# A minibinder for a bacterial phosphopantetheine-binding domain

The binder covers a mostly helical surface of a bacterial phosphopantetheine-binding domain, where acidic side chains lie among hydrophobic ones. The 82-residue minibinder meets it with its first helix and its second and third strands. No laboratory test stands behind any structure or binding effect described here: all come from computational prediction.

Target sequence: MSDTTLSEFTLEDLKRVLLAAAGAPDGAGLDGDILDLSFEDLGYDSIALLETVGHVERERGLSLEDSVVAEANTPRLFLEFVNGTVPVARAS

Starting binder: SPIAVEILLDIVRLGDDRYYVTLILFRYRTGKAYRLEGRFTAREARRVILAAYLIVGRRAPDPRELLREPRRRIRLVRRAPQ

Predicted structure:
Amino acid sequence: MSDTTLSEFTLEDLKRVLLAAAGAPDGAGLDGDILDLSFEDLGYDSIALLETVGHVERERGLSLEDSVVAEANTPRLFLEFVNGTVPVARAS
Amino acid sequence: SPIAVEILLDIVRLGDDRYYVTLILFRYRTGKAYRLEGRFTAREARRVILAAYLIVGRRAPDPRELLREPRRRIRLVRRAPQ
Repeated sequence: MSDTTLSEFTLEDLKRVLLAAAGAPDGAGLDGDILDLSFEDLGYDSIALLETVGHVERERGLSLEDSVVAEANTPRLFLEFVNGTVPVARAS
Repeated sequence: SPIAVEILLDIVRLGDDRYYVTLILFRYRTGKAYRLEGRFTAREARRVILAAYLIVGRRAPDPRELLREPRRRIRLVRRAPQ
């Protein structure tokens, strides 16, 4: 395993980022099998997704497509967007 | 039907690929408010525009057209479903 290789963004990573960027949806949290539940059903709207996308981009040095907030309706789809995106080098 | 969500969106062009964006969202069912404000790239501003229109269930205009003006102020409303 190389330190220079980006690791897969997992469901556990997404749960951590959702809580950090958008907070807990209710008292129930994100426990259980949520892969195919819509973000709306989990209590997250597109603004929450906007915050989550920004957090992932900073954490992983990625540049996700504009449409991710409209098209990544479930955790499964969101993970596919993130894991299918190649890193971009960007000077600030 | 009563208003469920209201969004005020203000976008000011600061220069090349730099925008000052303010979004205020009020959710009437919960009484919660959300504020996003700061400097954004064009890509980030387009994403905010898309997110706002999705919240209210309206088809977004081309975000690139919205960003061409020196300033754009938009009020969006979603009414309770029926």

On the target, I47, L50, V53, V69 and A70 offer nonpolar surface, D45, E51, E57 and D66 carry negative charge, and S46 and S63 can form hydrogen bonds. Each mutant is made from, and compared with, the reference: the best design so far, initially the starting binder. Edits always refer to binder residues.

## Helix 1 near target V69

Q: Is my colleague right that the L54V mutant binds more poorly than the reference?

A: No, predicted binding is comparable. Binder L54, in helix 1, rests against target S46, V69 and A70. The shorter valine keeps S46 and A70 but no longer reaches V69, apparently at little cost. The reference keeps L54.

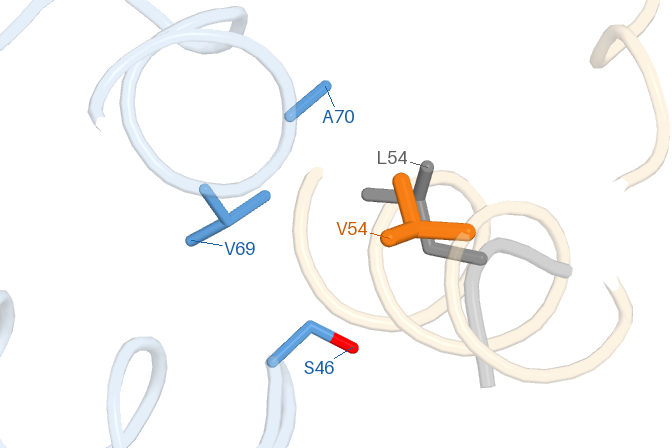
Binder edit L54V beside target S46, V69 and A70, with the old side chain gray, the new one orange and target residues blue. Each close-up shows one of several predicted models, with close polar atoms joined by dashes; the text follows the consensus of the predictions, so the two can differ.

Q: Could you tell me whether L50I tends to improve or spoil binding?

A: It greatly improves predicted binding. In helix 1, binder L50 lies against target D66, and isoleucine touches V69 as well. Binder R47 also gains contact with target D66, and binder A51 with target L50. Branching nearer the backbone may let the helix sit more snugly. L50I is carried forward.

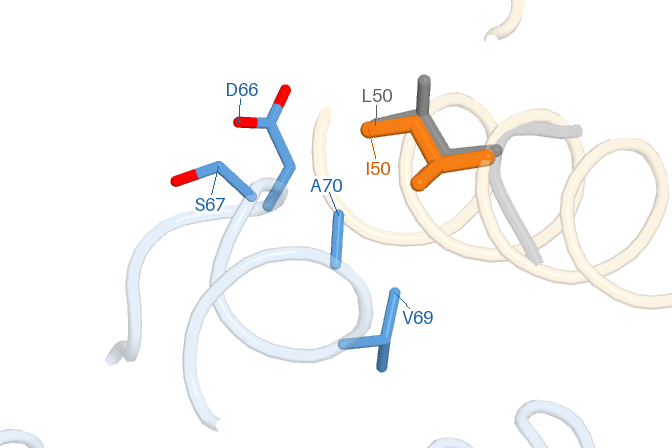
Binder edit L50I with target D66, S67, V69 and A70.

Q: Would the I50F mutant be a stronger or a weaker candidate?

A: Much weaker, the prediction suggests. Phenylalanine stays against target D66 but gives up V69, and binder R47 loses its close packing with D66. Leucine lacks these contacts too, so shape seems to matter more here than hydrophobic bulk. I50 stays.

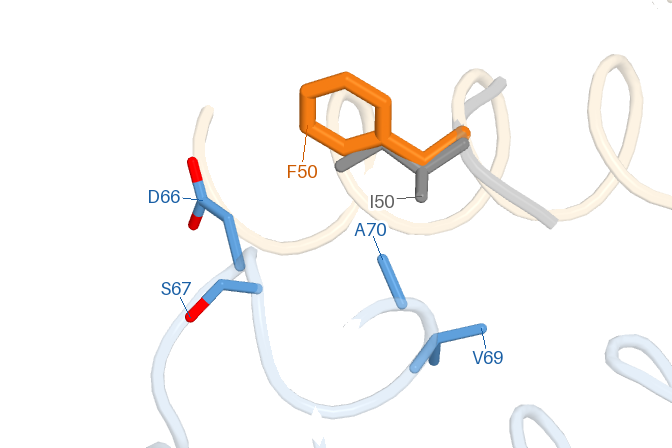
Binder edit I50F with target D66, S67, V69 and A70.

## The strands and the charged residues of helix 1

Q: Is there any binding penalty from Y34H?

A: Yes, a penalty is predicted. Binder Y34, on strand 3, leans on target I47 and hydrogen-bonds to target E51. Histidine only grazes them, probably because it is too short to do either job well. The reference keeps Y34.

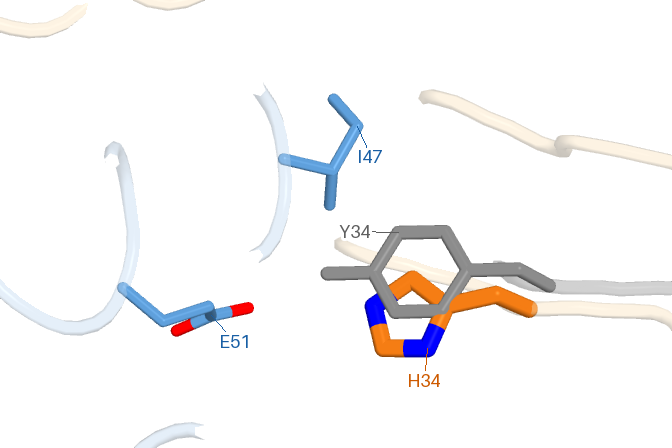
Binder edit Y34H with target I47 and E51.

Q: Does R46M help or hurt?

A: It hurts predicted binding badly. Binder R46, in helix 1, lies along target D66 and forms a salt bridge with it, whereas uncharged methionine hardly makes contact. Binder R47 also loses packing against target D66 and V69, suggesting that the bridge steadies its neighbor. Binder E44 is no longer close to the like-charged target E57, but that does not compensate. R46 stays.

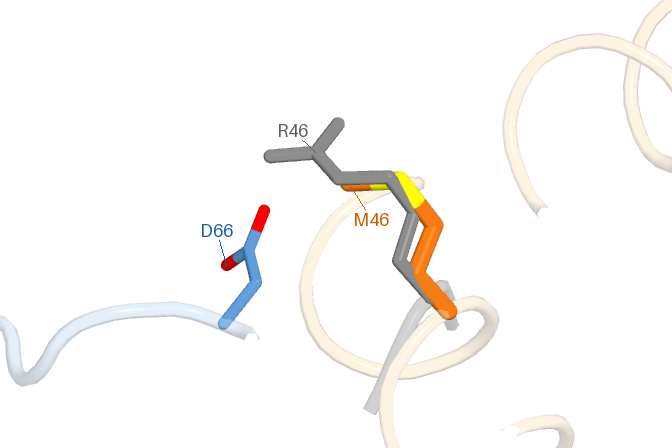
Binder edit R46M with target D66.

Q: My colleague expects the L25Q mutant to bind more poorly than the reference. Do you agree?

A: Yes, it is predicted to bind far more poorly. Binder L25, on strand 2, just brushes target I47. Glutamine sits more firmly against I47 and hydrogen-bonds to target D45. Elsewhere, binder R47 loses packing with target D66, binder I50 loses target V69, and the E44 charge clash with target E57 disappears. The local gains may come at the price of a shifted helix. L25 is retained.

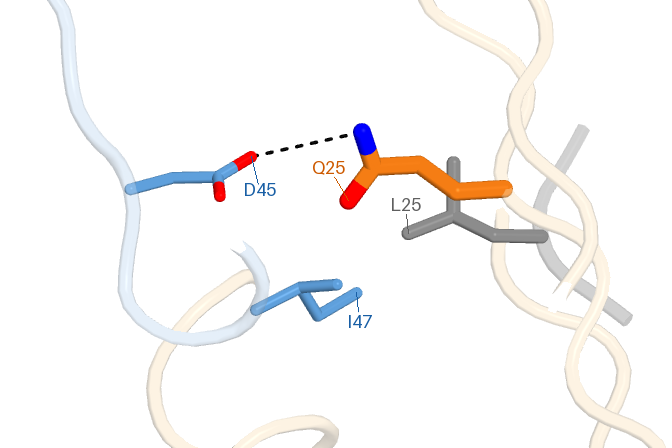
Binder edit L25Q with target D45 and I47.

Q: I would like to know whether R47F improves or spoils binding.

A: It spoils predicted binding severely. From helix 1, binder R47 runs past target L50, V53, D66 and V69, forms a salt bridge with E57 and hydrogen-bonds to the L64 backbone. The mutant cannot be placed reliably on the target, so its contacts are unknown. A rigid, uncharged ring presumably cannot replace a flexible chain with a positive tip. The edit is dropped.

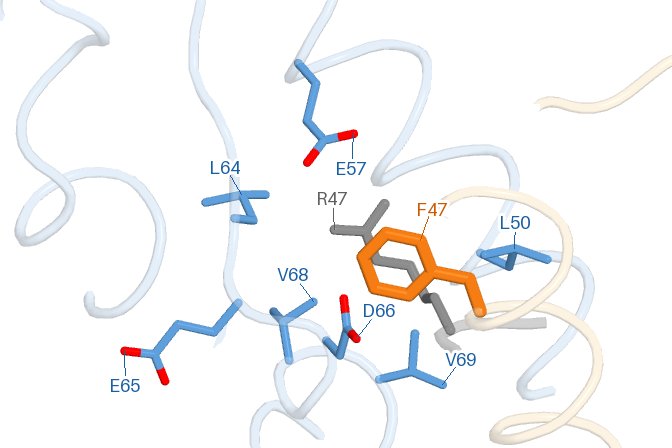
Binder edit R47F with target L50, E57, L64, E65, D66, V68 and V69.

Q: Does Y34F make for a stronger or a weaker candidate?

A: A far weaker one, as modelled. Phenylalanine preserves the strand 3 contact with target I47, but has no hydroxyl to bond with target E51. Since that group is the only chemical difference, a polar partner for this acidic area appears important. Y34 remains.

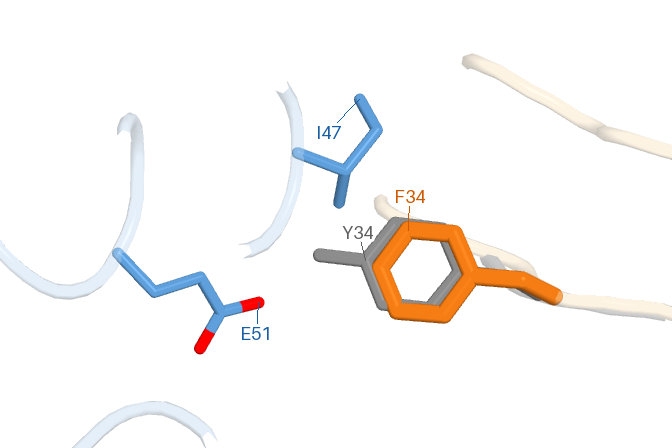
Binder edit Y34F with target I47 and E51.

Q: Does R27G carry a binding penalty?

A: Yes, predicted binding weakens. Binder R27 reaches from strand 2 to form a salt bridge with target D45, while glycine makes no consistent contact. Losing the charge pair is the likely cause, though glycine can also loosen a strand. The reference keeps R27.

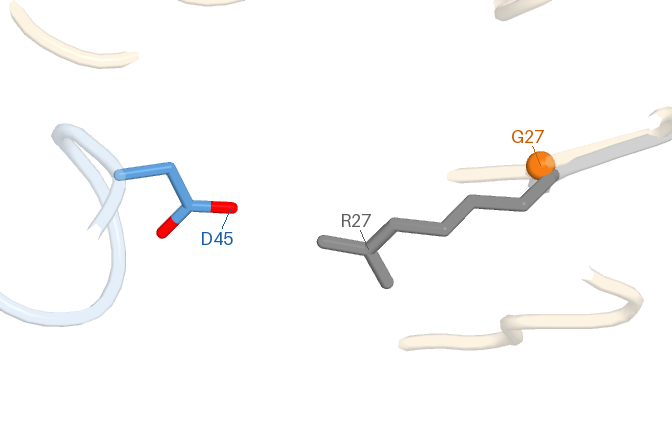
Binder edit R27G with target D45.

## Helix 1 and strand 3 around target S46 and I47

Q: Does A51M help or hurt?

A: It hurts a great deal in the prediction. Binder A51, in helix 1, nestles against target S46 and L50, and its backbone hydrogen-bonds to S46. With methionine, no trustworthy bound arrangement emerges. The helix probably passes too close to the target to leave room for a long side chain. A51 stays.

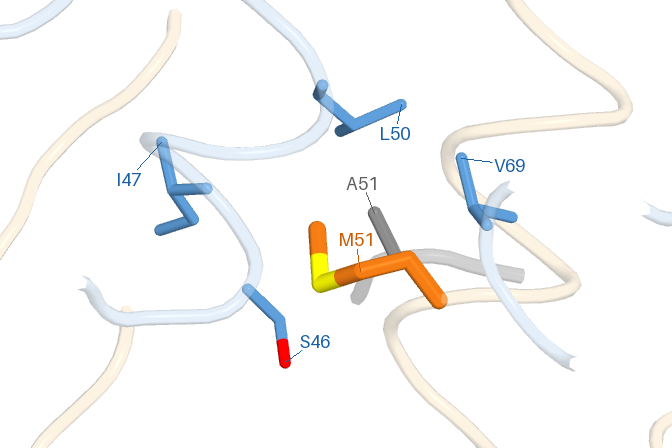
Binder edit A51M with target S46, I47, L50 and V69.

Q: Is it true, as my colleague thinks, that the L36W mutant binds less well than the reference?

A: Yes, computed binding is much weaker. Binder L36, on strand 3, only skims target L50 and E51. Tryptophan presses against the former and hydrogen-bonds to the latter. However, binder R46 loses packing with target D66 and binder R47 with target V53, while binder E44 no longer sits near target E57. The large ring may nudge helix 1 out of place. L36 is kept.

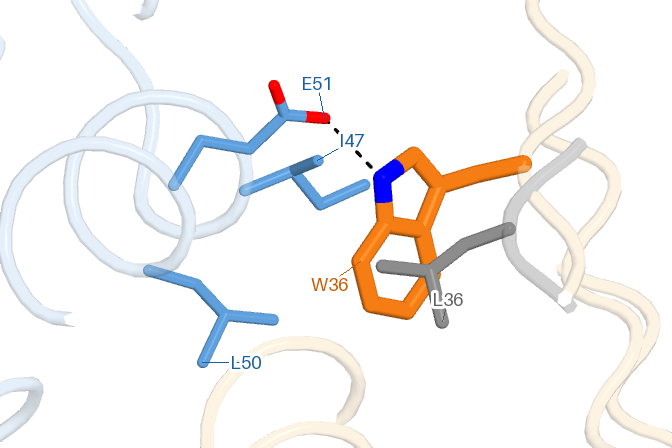
Binder edit L36W with target I47, L50 and E51.

Q: Would you say that Y34K tends to improve binding or spoil it?

A: It is predicted to spoil it. Lysine keeps the strand's contact with target I47, but trades the E51 hydrogen bond for a salt bridge with target D45. Binder I50 also loses target V69. Lysine and histidine both cost less than phenylalanine, hinting that polarity helps here, although neither reproduces tyrosine's bond to E51. Y34 stays.

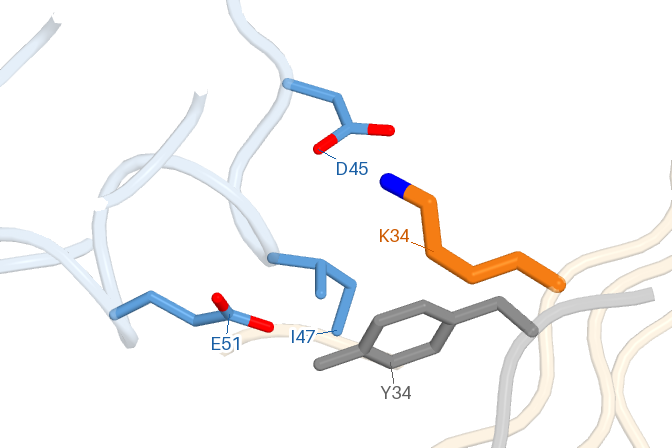
Binder edit Y34K with target D45, I47 and E51.

Q: Is the A51H mutant a stronger or a weaker prospect?

A: Far weaker, by prediction. As with methionine, the binder's placement becomes uncertain, so no new contacts can be described. A polar ring seems no easier than a flexible nonpolar chain to fit into alanine's space beside target S46 and L50. A51 is retained.

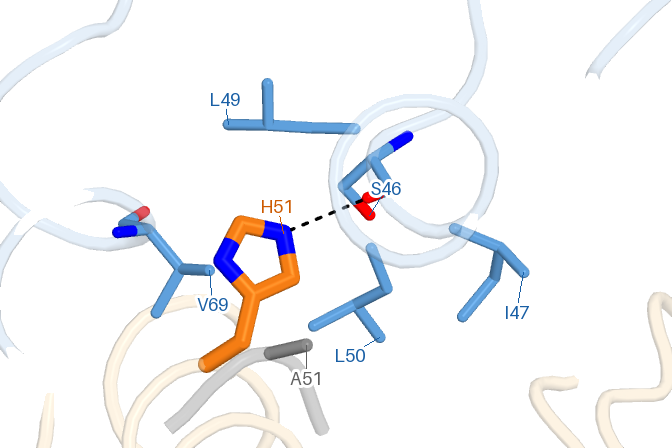
Binder edit A51H with target S46, I47, L49, L50 and V69.

Q: Any binding penalty from L54I?

A: Yes, the model predicts one. Isoleucine touches target S46, V69 and A70, just as leucine does, but binder A51 loses contact with target L50. A small shift of the helix may be responsible. Branching near the backbone cannot be the whole explanation, since valine shares it and is tolerated. L54 remains.

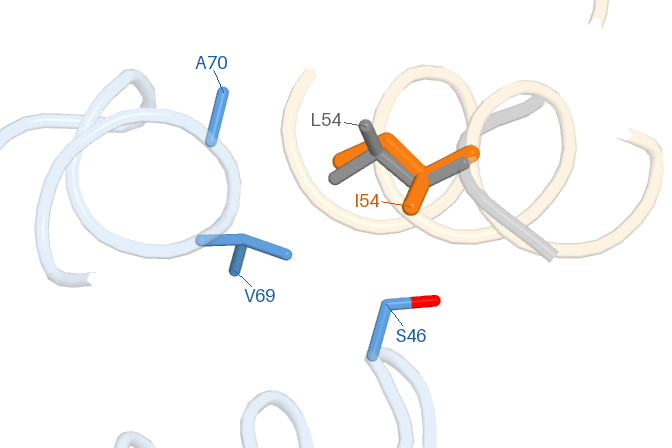
Binder edit L54I with target S46, V69 and A70.

## Helix 1 between target D45 and E57

Q: Does I55R help or hurt?

A: It helps, according to the prediction. Binder I55 lies against target D45 and I47. Arginine keeps those contacts and adds a salt bridge with D45, while its backbone hydrogen-bonds to target S46. Its hydrocarbon stem and positive tip seem to suit a spot where nonpolar and acidic residues meet. Although binder R43 loses a hydrogen bond to the target's L64 backbone, this mutant becomes the reference.

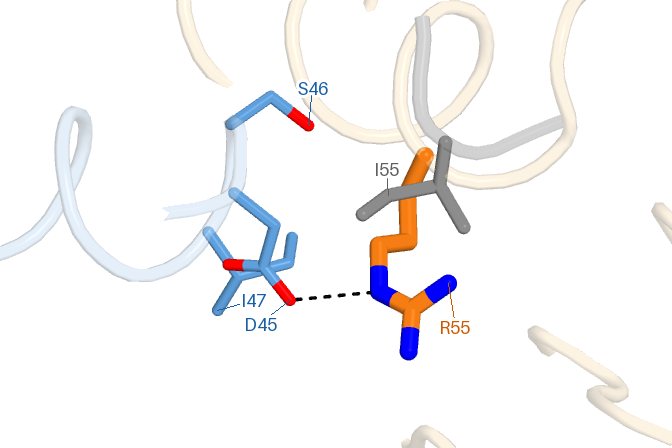
Binder edit I55R with target D45, S46 and I47.

Q: My colleague suspects that the A51E mutant binds more poorly than the reference. What is your opinion?

A: The prediction agrees, by a wide margin. Replacing the alanine next to target S46 and L50 again leaves the complex without a dependable geometry. Negative charge may be unwelcome on this acidic target, but methionine and histidine fare badly too, so size is the likelier shared cause. A51 stays.

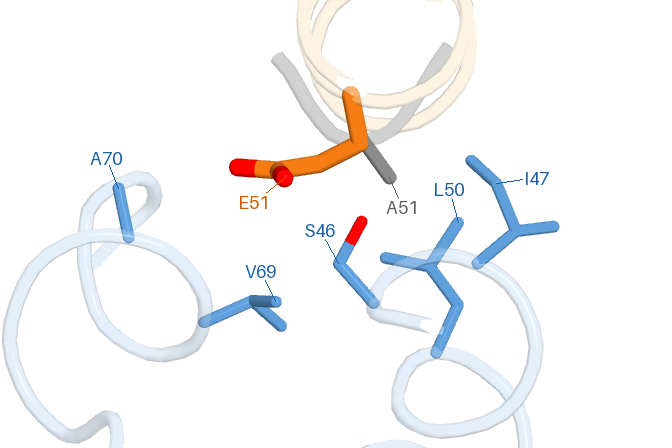
Binder edit A51E with target S46, I47, L50, V69 and A70.

Q: Could you let me know whether R47K improves or spoils binding?

A: It improves predicted binding. Lysine preserves the salt bridge with target E57, the hydrogen bond to the L64 backbone and the contacts with V53, D66 and V69. It leaves target L50 and settles against L64 and V68. Unlike phenylalanine, it retains charge and flexibility, and its slimmer tip may fit better than arginine's. R47K is carried forward.

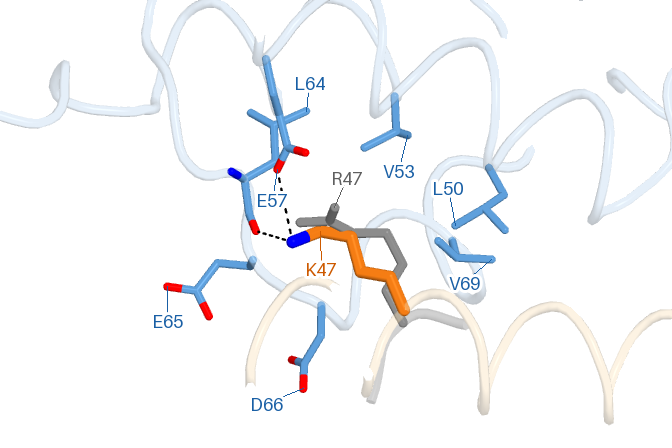
Binder edit R47K with target L50, V53, E57, L64, E65, D66 and V69.

Q: Would E44N give a stronger or a weaker candidate?

A: Neither; predicted binding is about equal. Binder E44, in helix 1, sits near the similarly negative target E57. Neutral asparagine removes the like-charge pairing and makes only faint contact, while binder K47 loses target V68. The effects may cancel, or both may be minor. The reference keeps E44.

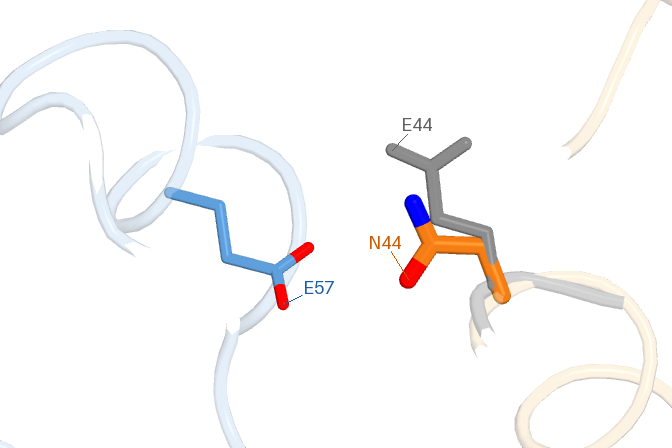
Binder edit E44N with target E57.

Q: Is there a binding penalty for R55G?

A: Yes, binding is expected to weaken. Glycine keeps the backbone hydrogen bond to target S46, but loses the packing against target D45 and I47 and the salt bridge with D45. The side chain therefore appears to contribute, though glycine may also destabilize the helix. R55 stays.

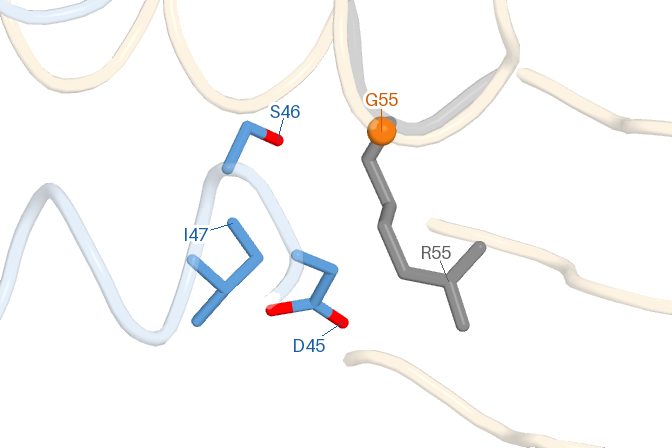
Binder edit R55G with target D45, S46 and I47.

## The interface as a whole

The best design combines L50I, I55R and R47K. Its predicted binding is far better than that of the starting binder, and its interface is modelled with confidence.

Final binder: SPIAVEILLDIVRLGDDRYYVTLILFRYRTGKAYRLEGRFTAREARKVIIAAYLRVGRRAPDPRELLREPRRRIRLVRRAPQ

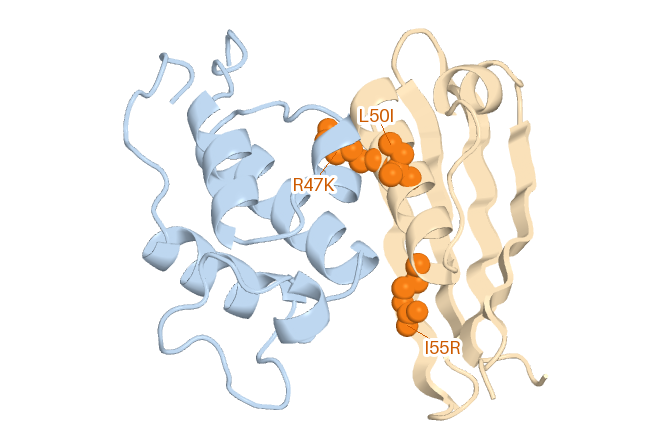
The whole final complex, with the target pale blue, the binder pale orange and the side chains that differ from the start as orange spheres.

The predictions favor a closely fitted helix 1 with positive charges reaching the target's acids. Binder R46 pairs with target D66, binder K47 with target E57, and binder R55 and the strand residue R27 with target D45. At position 47, lysine is preferred to arginine, and both are far ahead of phenylalanine.

Between these charges, the modelled preferences turn on shape: isoleucine at binder position 50 to reach target V69, a small alanine at 51 beside target S46, and leucine or valine at 54. On strand 3, tyrosine is favored at 34, where its ring meets target I47 and its hydroxyl bonds to target E51.

The predictions argue against removing those positive charges or that hydroxyl, enlarging binder position 51, or placing phenylalanine at 50 or isoleucine at 54. They also disfavor glutamine at 25 and tryptophan at 36, whose new strand contacts come with losses along the helix.